Scientist: The target is a DNA-binding SARP family transcriptional activator from Micromonospora: MEIRVLDGLSVQLPAGTLQLGTPKQQVVFALLTVQVGRLVTVDELVDELWADRPPRSAIANVRTYAANLRRTFEASPAGRGVIERQRNGYRLVVDPDQVDVFRFELERNAGREAPAVGDLDSARQLLERALARWRVRCSLASRSGLSSPPEPLRSKRSGC

The starting design is a 63-residue minibinder: QHSSFIKFLTSYIIDILFIIIYLFEQMVSKSDDDDDDKQYKFVILRHFIKRLINEIIAIKKLQ

The two are predicted to dock like this:
Amino acid sequence: MEIRVLDGLSVQLPAGTLQLGTPKQQVVFALLTVQVGRLVTVDELVDELWADRPPRSAIANVRTYAANLRRTFEASPAGRGVIERQRNGYRLVVDPDQVDVFRFELERNAGREAPAVGDLDSARQLLERALARWRVRCSLASRSGLSSPPEPLRSKRSGC
Amino acid sequence: QHSSFIKFLTSYIIDILFIIIYLFEQMVSKSDDDDDDKQYKFVILRHFIKRLINEIIAIKKLQ
Repeated sequence: MEIRVLDGLSVQLPAGTLQLGTPKQQVVFALLTVQVGRLVTVDELVDELWADRPPRSAIANVRTYAANLRRTFEASPAGRGVIERQRNGYRLVVDPDQVDVFRFELERNAGREAPAVGDLDSARQLLERALARWRVRCSLASRSGLSSPPEPLRSKRSGC
Repeated sequence: QHSSFIKFLTSYIIDILFIIIYLFEQMVSKSDDDDDDKQYKFVILRHFIKRLINEIIAIKKLQ
């Protein structure tokens, strides 16, 4: 199983891409994913979904979104136990290396830790490999061969 | 030594910056109107911005 967040939010299983449901359900899953392995409380999910303007049914809605996500995962044997329900919240139970952005970070951190163990050549090779993966990611984000620093302030759209 | 540790933390911050820029460019390059319901992208982007701020604060305390 692979969870992708760098190129859009998706989950890859042996049977294919998992459907994450409505925009609100995708927000719930995104918060669980960036907090992988940690308990996310119902109150934290309410705050993420509605900030200072929760509906009266906010807690029930959160529980419905999480239940829908759990059912979607549990329809596949590989997805059983991935979303763990606890008394006051939910937890995504996967290895962080199954999430693409955290796998990138783990590879970069391993390269930095190698100098602490005294092998600078091994550290250089690990860092070069991680940077090569990053260059591929940056190339996929750019359509015009972004070889100069990005121009986010000069990007033409005001969409965000 | 102290210098090597600070260089390590600075490199870590640069990686978080690349992630933030990548996620932001994904949002901008998909500025078509049919992608307005991708609110989860703000959840992910906010997480990394919060981490960046926390790492900068941690580095300032070491200096």

How does it sit?

Colleague: Every structure and change in binding here is computed, not measured. Two binder helices meet the target. On the first, Asp15 pairs with target Arg108 and Arg112, while Ile19 rests on target Val101, Phe104 and Glu105. On the second, Tyr40, Val43, Ile44 and Phe48 cover a largely nonpolar target surface, and Arg46 and Arg51 form salt bridges to target Glu48 and Glu105.

Scientist: Which way does affinity move if the binder takes tyrosine 12 to asparagine, leucine 23 to isoleucine and aspartate 37 to glutamate?

Colleague: It is predicted to stay about level, so the start remains the current lead. Positions 12 and 37 only graze the target before and after. The binder shifts, and Ile23 loosens the contact with target Leu6, at little apparent cost.

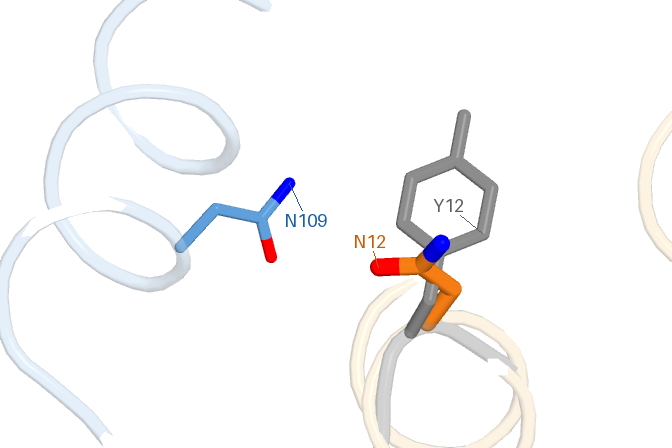
Tyrosine 12 to asparagine beside target Asn109, with the old side chain gray, the new orange and target residues blue. Dashes in these pictures mark polar contacts in a single prediction; the text counts only contacts that most of the models share.

Scientist: What happens with serine 11 to glycine, phenylalanine 18 to tyrosine, valine 43 to asparagine and arginine 51 to alanine?

Colleague: Predicted affinity falls sharply. The binder sits differently, losing Ser11's hydrogen bonds to target Arg112, Val43's contacts with target Ala30, Leu31 and Glu48, and Arg51's salt bridge. Any of these losses could contribute.

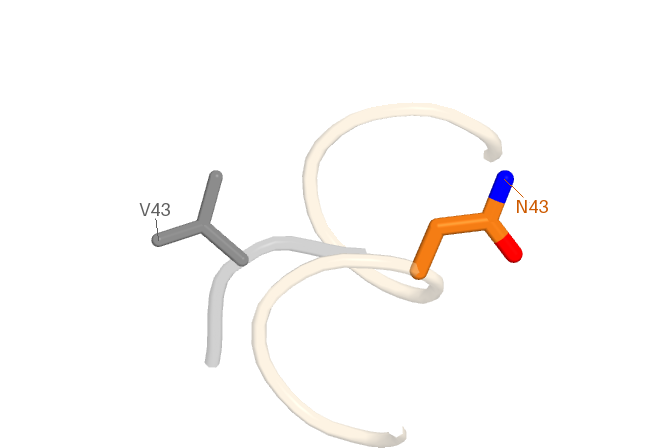
Valine 43 to asparagine, with no target residue near enough to draw.

Scientist: Do isoleucine 19 to methionine, serine 31 to glutamate, tyrosine 40 to arginine and histidine 47 to arginine weaken the hold?

Colleague: Yes, the predicted hold is far weaker. No reliable arrangement emerges, so the new contacts are unknown. Tyr40 and His47 normally touch target Val27 and Val34, respectively, which may be poor neighbors for charged arginines.

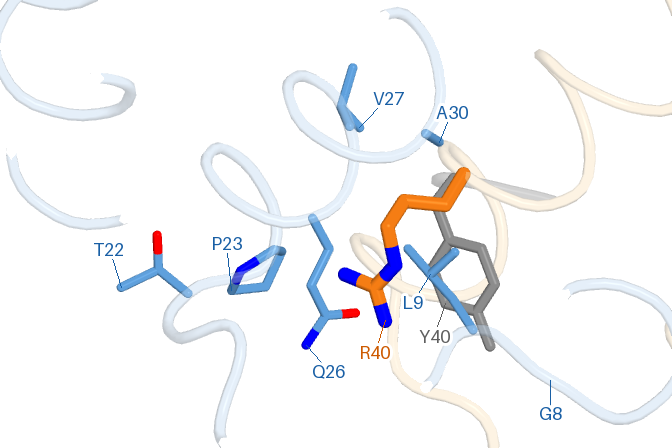
Tyrosine 40 to arginine near target Leu9, Gln26 and Val27.

Scientist: Assume aspartate 15 to asparagine, tyrosine 40 to leucine and valine 43 to histidine. Is binding predicted to drop?

Colleague: Yes, it is, and the binder docks differently. Neutral Asn15 trades two salt bridges for hydrogen bonds. Leu40 cannot make tyrosine's hydrogen bond to the target's Leu9 backbone, and His43 leaves target Ala30 and Leu31.

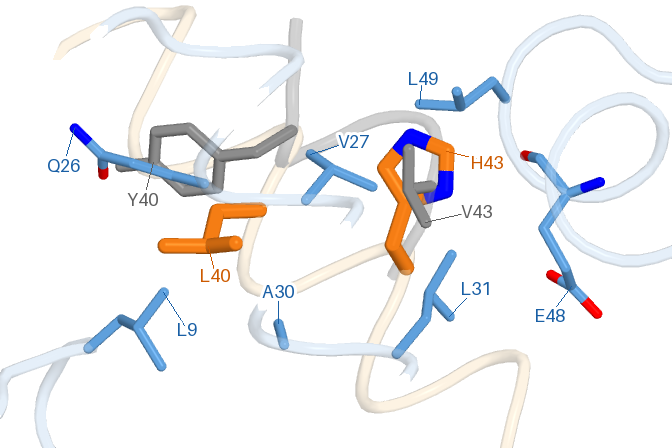
Tyrosine 40 to leucine and valine 43 to histidine near target Leu9, Val27 and Glu48.

Scientist: True or false: leucine 23 to methionine, methionine 27 to phenylalanine, valine 43 to glycine and phenylalanine 48 to tyrosine change binding very little.

Colleague: False; predicted binding deteriorates badly, with no dependable placement. Glycine removes valine's packing surface and favors helices less, while tyrosine may bring a hydroxyl against target Val101 and Phe102. Both are plausible causes.

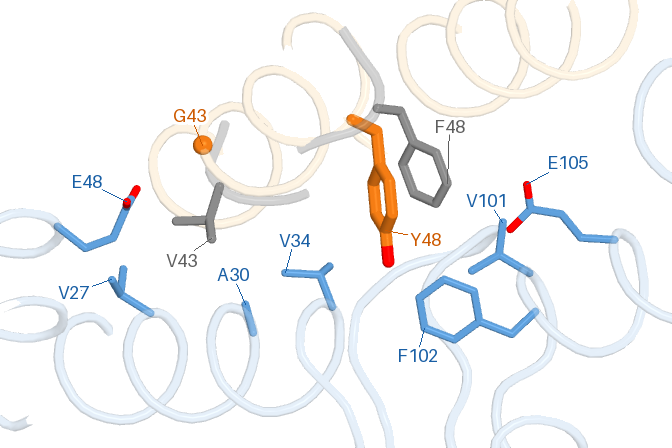
Phenylalanine 48 to tyrosine and valine 43 to glycine near target Ala30, Val101 and Phe102.

Scientist: Where does affinity go with phenylalanine 8 to glutamate, tyrosine 40 to leucine, valine 43 to methionine and arginine 46 to lysine?

Colleague: Downward, in the prediction. Met43 and Lys46 keep their predecessors' partners, but the binder sits differently, Glu8 gives up phenylalanine's contact with target Arg112, and Leu40 again lacks the backbone hydrogen bond.

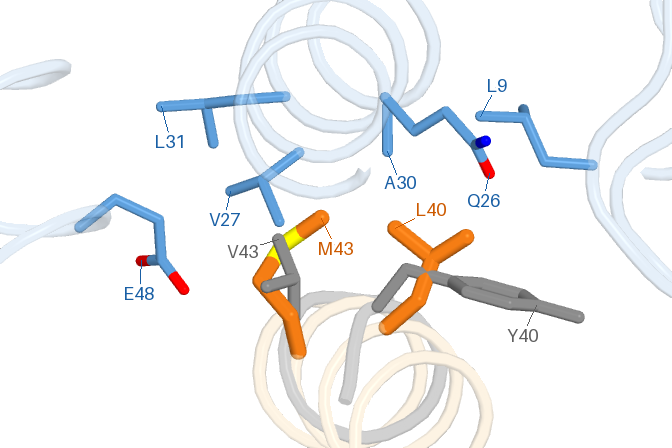
Tyrosine 40 to leucine and valine 43 to methionine near target Leu9, Val27 and Leu31.

Scientist: What comes of tyrosine 12 to phenylalanine, aspartate 15 to tyrosine and valine 43 to isoleucine?

Colleague: Computed affinity drops steeply. Phe12 and Ile43 add contacts, but Tyr15 lies on target Phe104 without aspartate's salt bridges. Binder Ile19 loses Phe104 and Ser11 loses its hydrogen bonds, suggesting the bulky ring displaces the first helix.

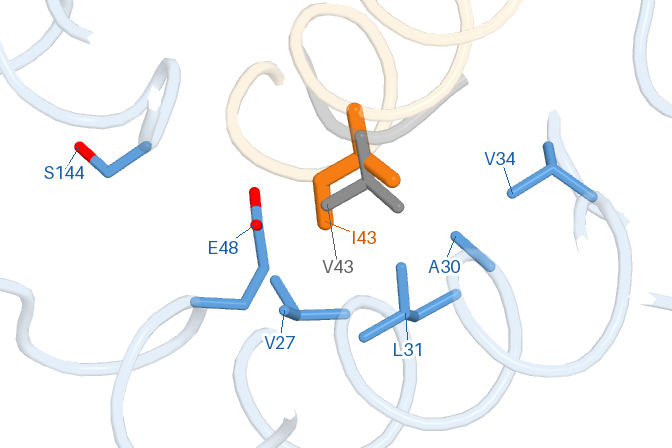
Valine 43 to isoleucine among target Val27, Ala30, Leu31 and Glu48.

Scientist: Is the hold reduced by tyrosine 12 to arginine, glutamate 25 to aspartate and arginine 51 to serine?

Colleague: No, it is expected to stay much the same, and the start still leads. Arg51's salt bridge goes, but Asp25 makes one with target Arg133. The shifted first helix also reaches target Leu120, Ala123 and Leu126, perhaps compensating.

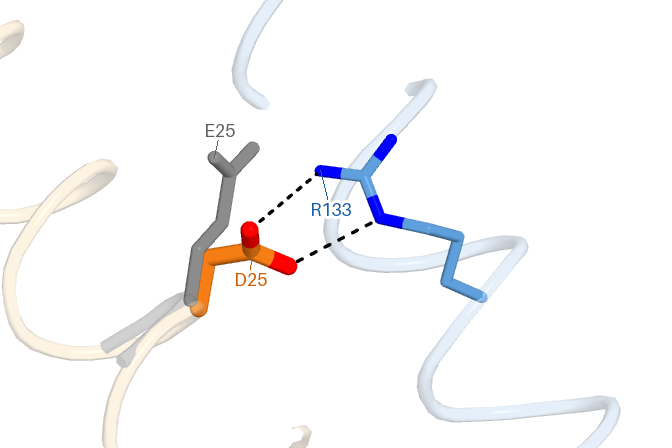
Glutamate 25 to aspartate beside target Arg133.

Scientist: Suppose isoleucine 19 to valine, phenylalanine 24 to leucine, glutamate 25 to valine and phenylalanine 42 to histidine. Does predicted binding drop?

Colleague: Yes, a long way. Only position 19 steadily touches the target, and the shorter valine leaves target Val101, Phe104 and Glu105 for Trp134. The shifted binder also loses its polar links to target Arg112.

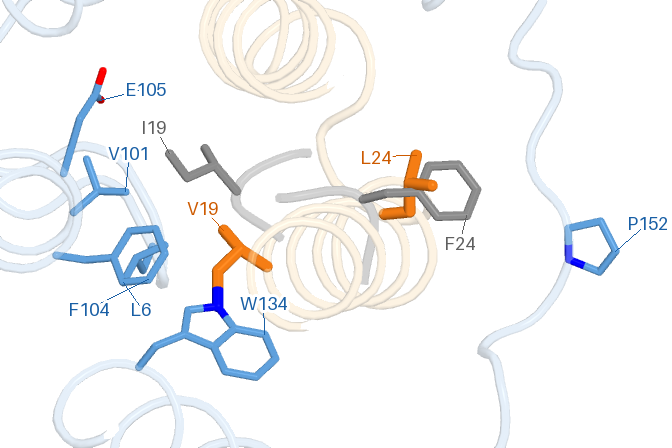
Isoleucine 19 to valine and phenylalanine 24 to leucine, with target Val101, Phe104 and Trp134.

Scientist: True or false: threonine 10 to lysine, isoleucine 14 to leucine and aspartate 15 to threonine make little difference.

Colleague: False; predicted binding improves, and this mutant becomes the current lead. Positions 10 and 14, previously idle, now engage: Lys10 touches target Leu120, and Leu14 meets target Pro115 and Asp119. Thr15 gives up the salt bridges but nestles against target Phe104, Glu105 and Arg108 and hydrogen-bonds to Asn109. The broader packing probably outweighs the lost charge pairs, though no swap is tested alone.

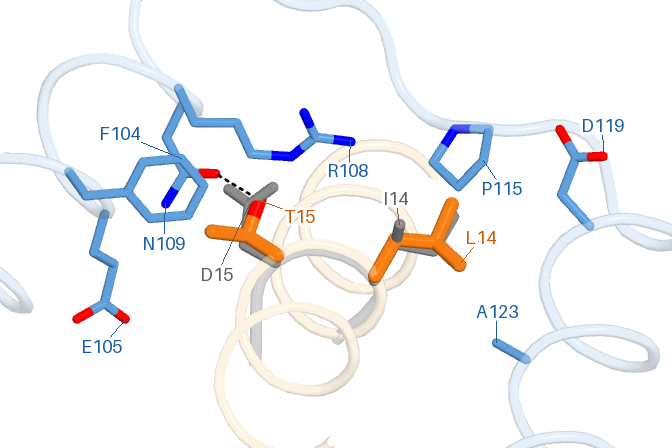
Aspartate 15 to threonine and isoleucine 14 to leucine near target Phe104, Asn109 and Pro115.

Scientist: From that lead, which way does affinity move with serine 11 to lysine, isoleucine 16 to lysine and aspartate 36 to threonine?

Colleague: It is predicted to fall. All three gain contacts, including a salt bridge from Lys16 to target Glu105, while binder Gln39 loses a hydrogen bond to the target's Leu49 backbone. The contacts don't readily explain the decline.

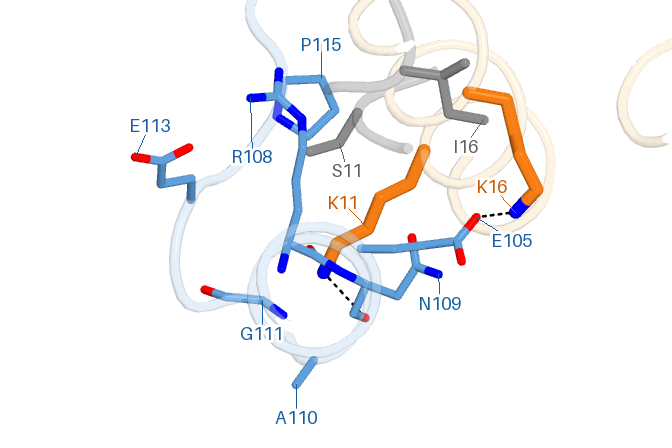
Serine 11 to lysine and isoleucine 16 to lysine near target Glu105, Asn109 and Pro115.

Scientist: What happens with serine 3 to glutamate, tyrosine 12 to glutamine, tyrosine 40 to glutamine and isoleucine 59 to leucine?

Colleague: Predicted affinity rises, making this mutant the current lead. Gln12's amide hydrogen-bonds to target Glu105 and Asn109, where tyrosine bonded only to Glu105. Gln40 keeps tyrosine's packing on target Leu9, Gln26 and Val27 without the backbone hydrogen bond, so that bond seems dispensable. Positions 3 and 59 make no lasting contact, while binder Leu14 and Ile21 gain target Leu120 and Leu127, which may also help.

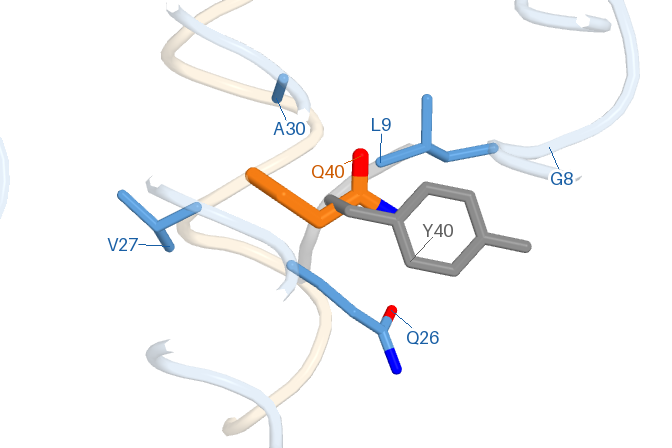
Tyrosine 40 to glutamine near target Leu9, Gln26 and Val27.

Scientist: Do lysine 7 to methionine, lysine 10 to arginine, leucine 14 to proline and isoleucine 44 to phenylalanine loosen the hold?

Colleague: Yes, the modelled hold weakens. Pro14 loses leucine's contacts with target Pro115 and Leu120, and proline tends to break helices. Phe44 touches more of the target than isoleucine, but binder His47 loses its hydrogen bond to the target's Val34 backbone, possibly through crowding.

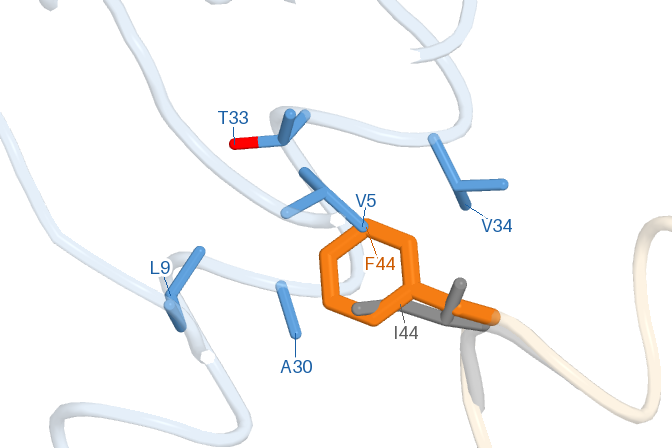
Isoleucine 44 to phenylalanine among target Val5, Leu9, Ala30, Thr33 and Val34.

Scientist: Assume leucine 14 to phenylalanine, isoleucine 19 to methionine, glutamate 25 to asparagine and valine 43 to tyrosine. Is a drop predicted?

Colleague: Yes, a large one, and no trustworthy complex emerges. All four original residues touch the target in the lead. Asparagine cannot keep Glu25's salt bridge to target Arg133, and tyrosine may be too large for valine's place.

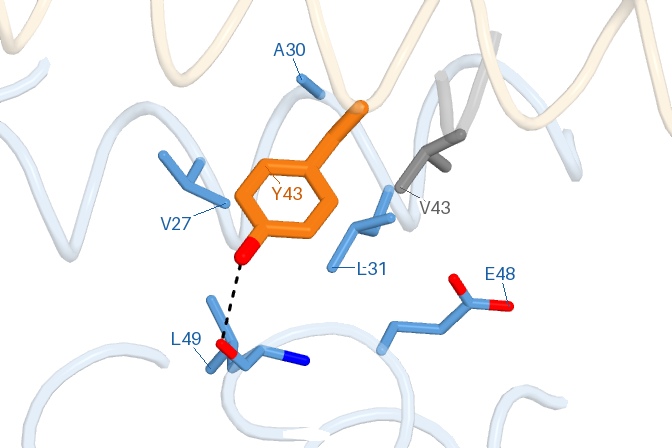
Valine 43 to tyrosine near target Ala30, Leu31 and Glu48.

Scientist: True or false: isoleucine 19 to phenylalanine, phenylalanine 24 to leucine, valine 28 to threonine and aspartate 36 to methionine barely alter binding.

Colleague: False; computed binding deteriorates. Positions 19, 28 and 36 keep their partners, but Leu24 loses the ring's contacts with target Ala130 and Trp134, and binder Glu25 loses its salt bridge. The smaller side chain may leave this end less supported.

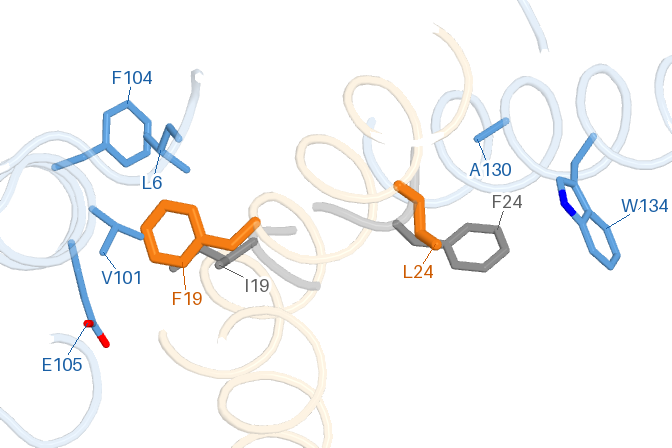
Isoleucine 19 to phenylalanine and phenylalanine 24 to leucine, with target Phe104, Ala130 and Trp134.

Scientist: Which direction does affinity take with phenylalanine 18 to glutamate, isoleucine 44 to valine and isoleucine 53 to lysine?

Colleague: Neither, really; it is predicted to stay put, so the lead stands. Glu18 exchanges packing on target Phe104 and Leu126 for salt bridges to Arg108 and Arg112, apparently a fair trade. Val44 keeps target Val5 and Val34 but loses Ala30.

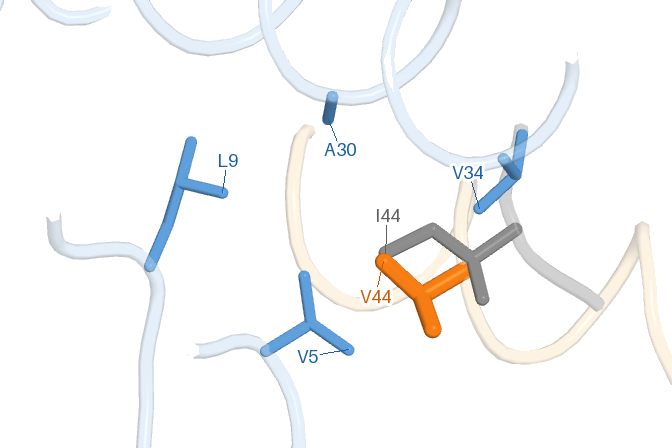
Isoleucine 44 to valine near target Val5, Ala30 and Val34.

Scientist: What happens with phenylalanine 18 to glutamate, isoleucine 21 to threonine, valine 28 to lysine and glutamine 40 to tryptophan?

Colleague: Predicted affinity holds roughly steady, and the lead is unchanged. Thr21 lets go of target Ala123, Leu126 and Leu127, and Lys28 of target Trp134. Glu18's salt bridges, new hydrogen bonds from binder Ser11 and Thr15, and Trp40's reach to target Val5 may offset that.

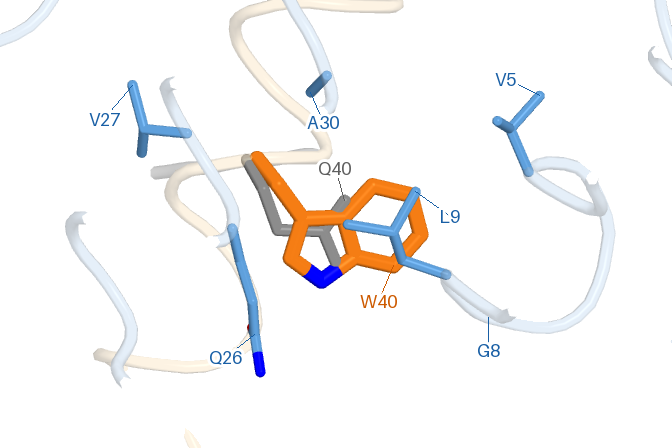
Glutamine 40 to tryptophan near target Val5, Gly8, Leu9 and Gln26.

Scientist: Which design is best overall?

Colleague: The one carrying Glu3, Lys10, Gln12, Leu14, Thr15, Gln40 and Leu59. It is predicted to bind better than the start, with a confidently modelled interface: QHESFIKFLKSQILTILFIIIYLFEQMVSKSDDDDDDKQQKFVILRHFIKRLINEIIALKKLQ

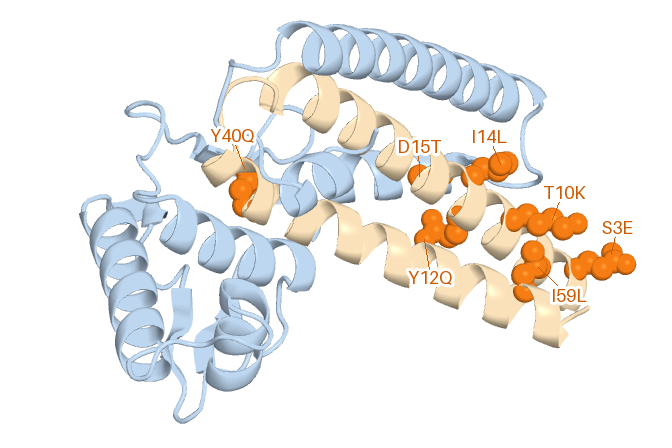
The final complex, with the target pale blue, the binder pale orange and side chains that differ from the start as orange spheres.

Scientist: What does this target want from a binder?

Colleague: The predictions favor a nonpolar core with polar edges. That means Ile19 against target Val101 and Phe104, Val43 against Ala30 and Leu31, isoleucine or valine at 44, and Phe48 against Val101 and Phe102. Every mutant altering 19 or 43 fares worse, though always alongside other swaps.

Along the first helix they favor Leu14 and Phe24 for packing, compact Thr15, and hydrogen-bonding Gln12. Binder Glu25 and Arg46 pair with target Arg133 and Glu48. There is some latitude at 18, for phenylalanine or glutamate, and at 40, for glutamine or tryptophan.

They discourage glycine or proline in the contacting helices, large rings at 15 or 43, and arginine at 40 or 47. An added contact or salt bridge does not by itself promise better predicted binding.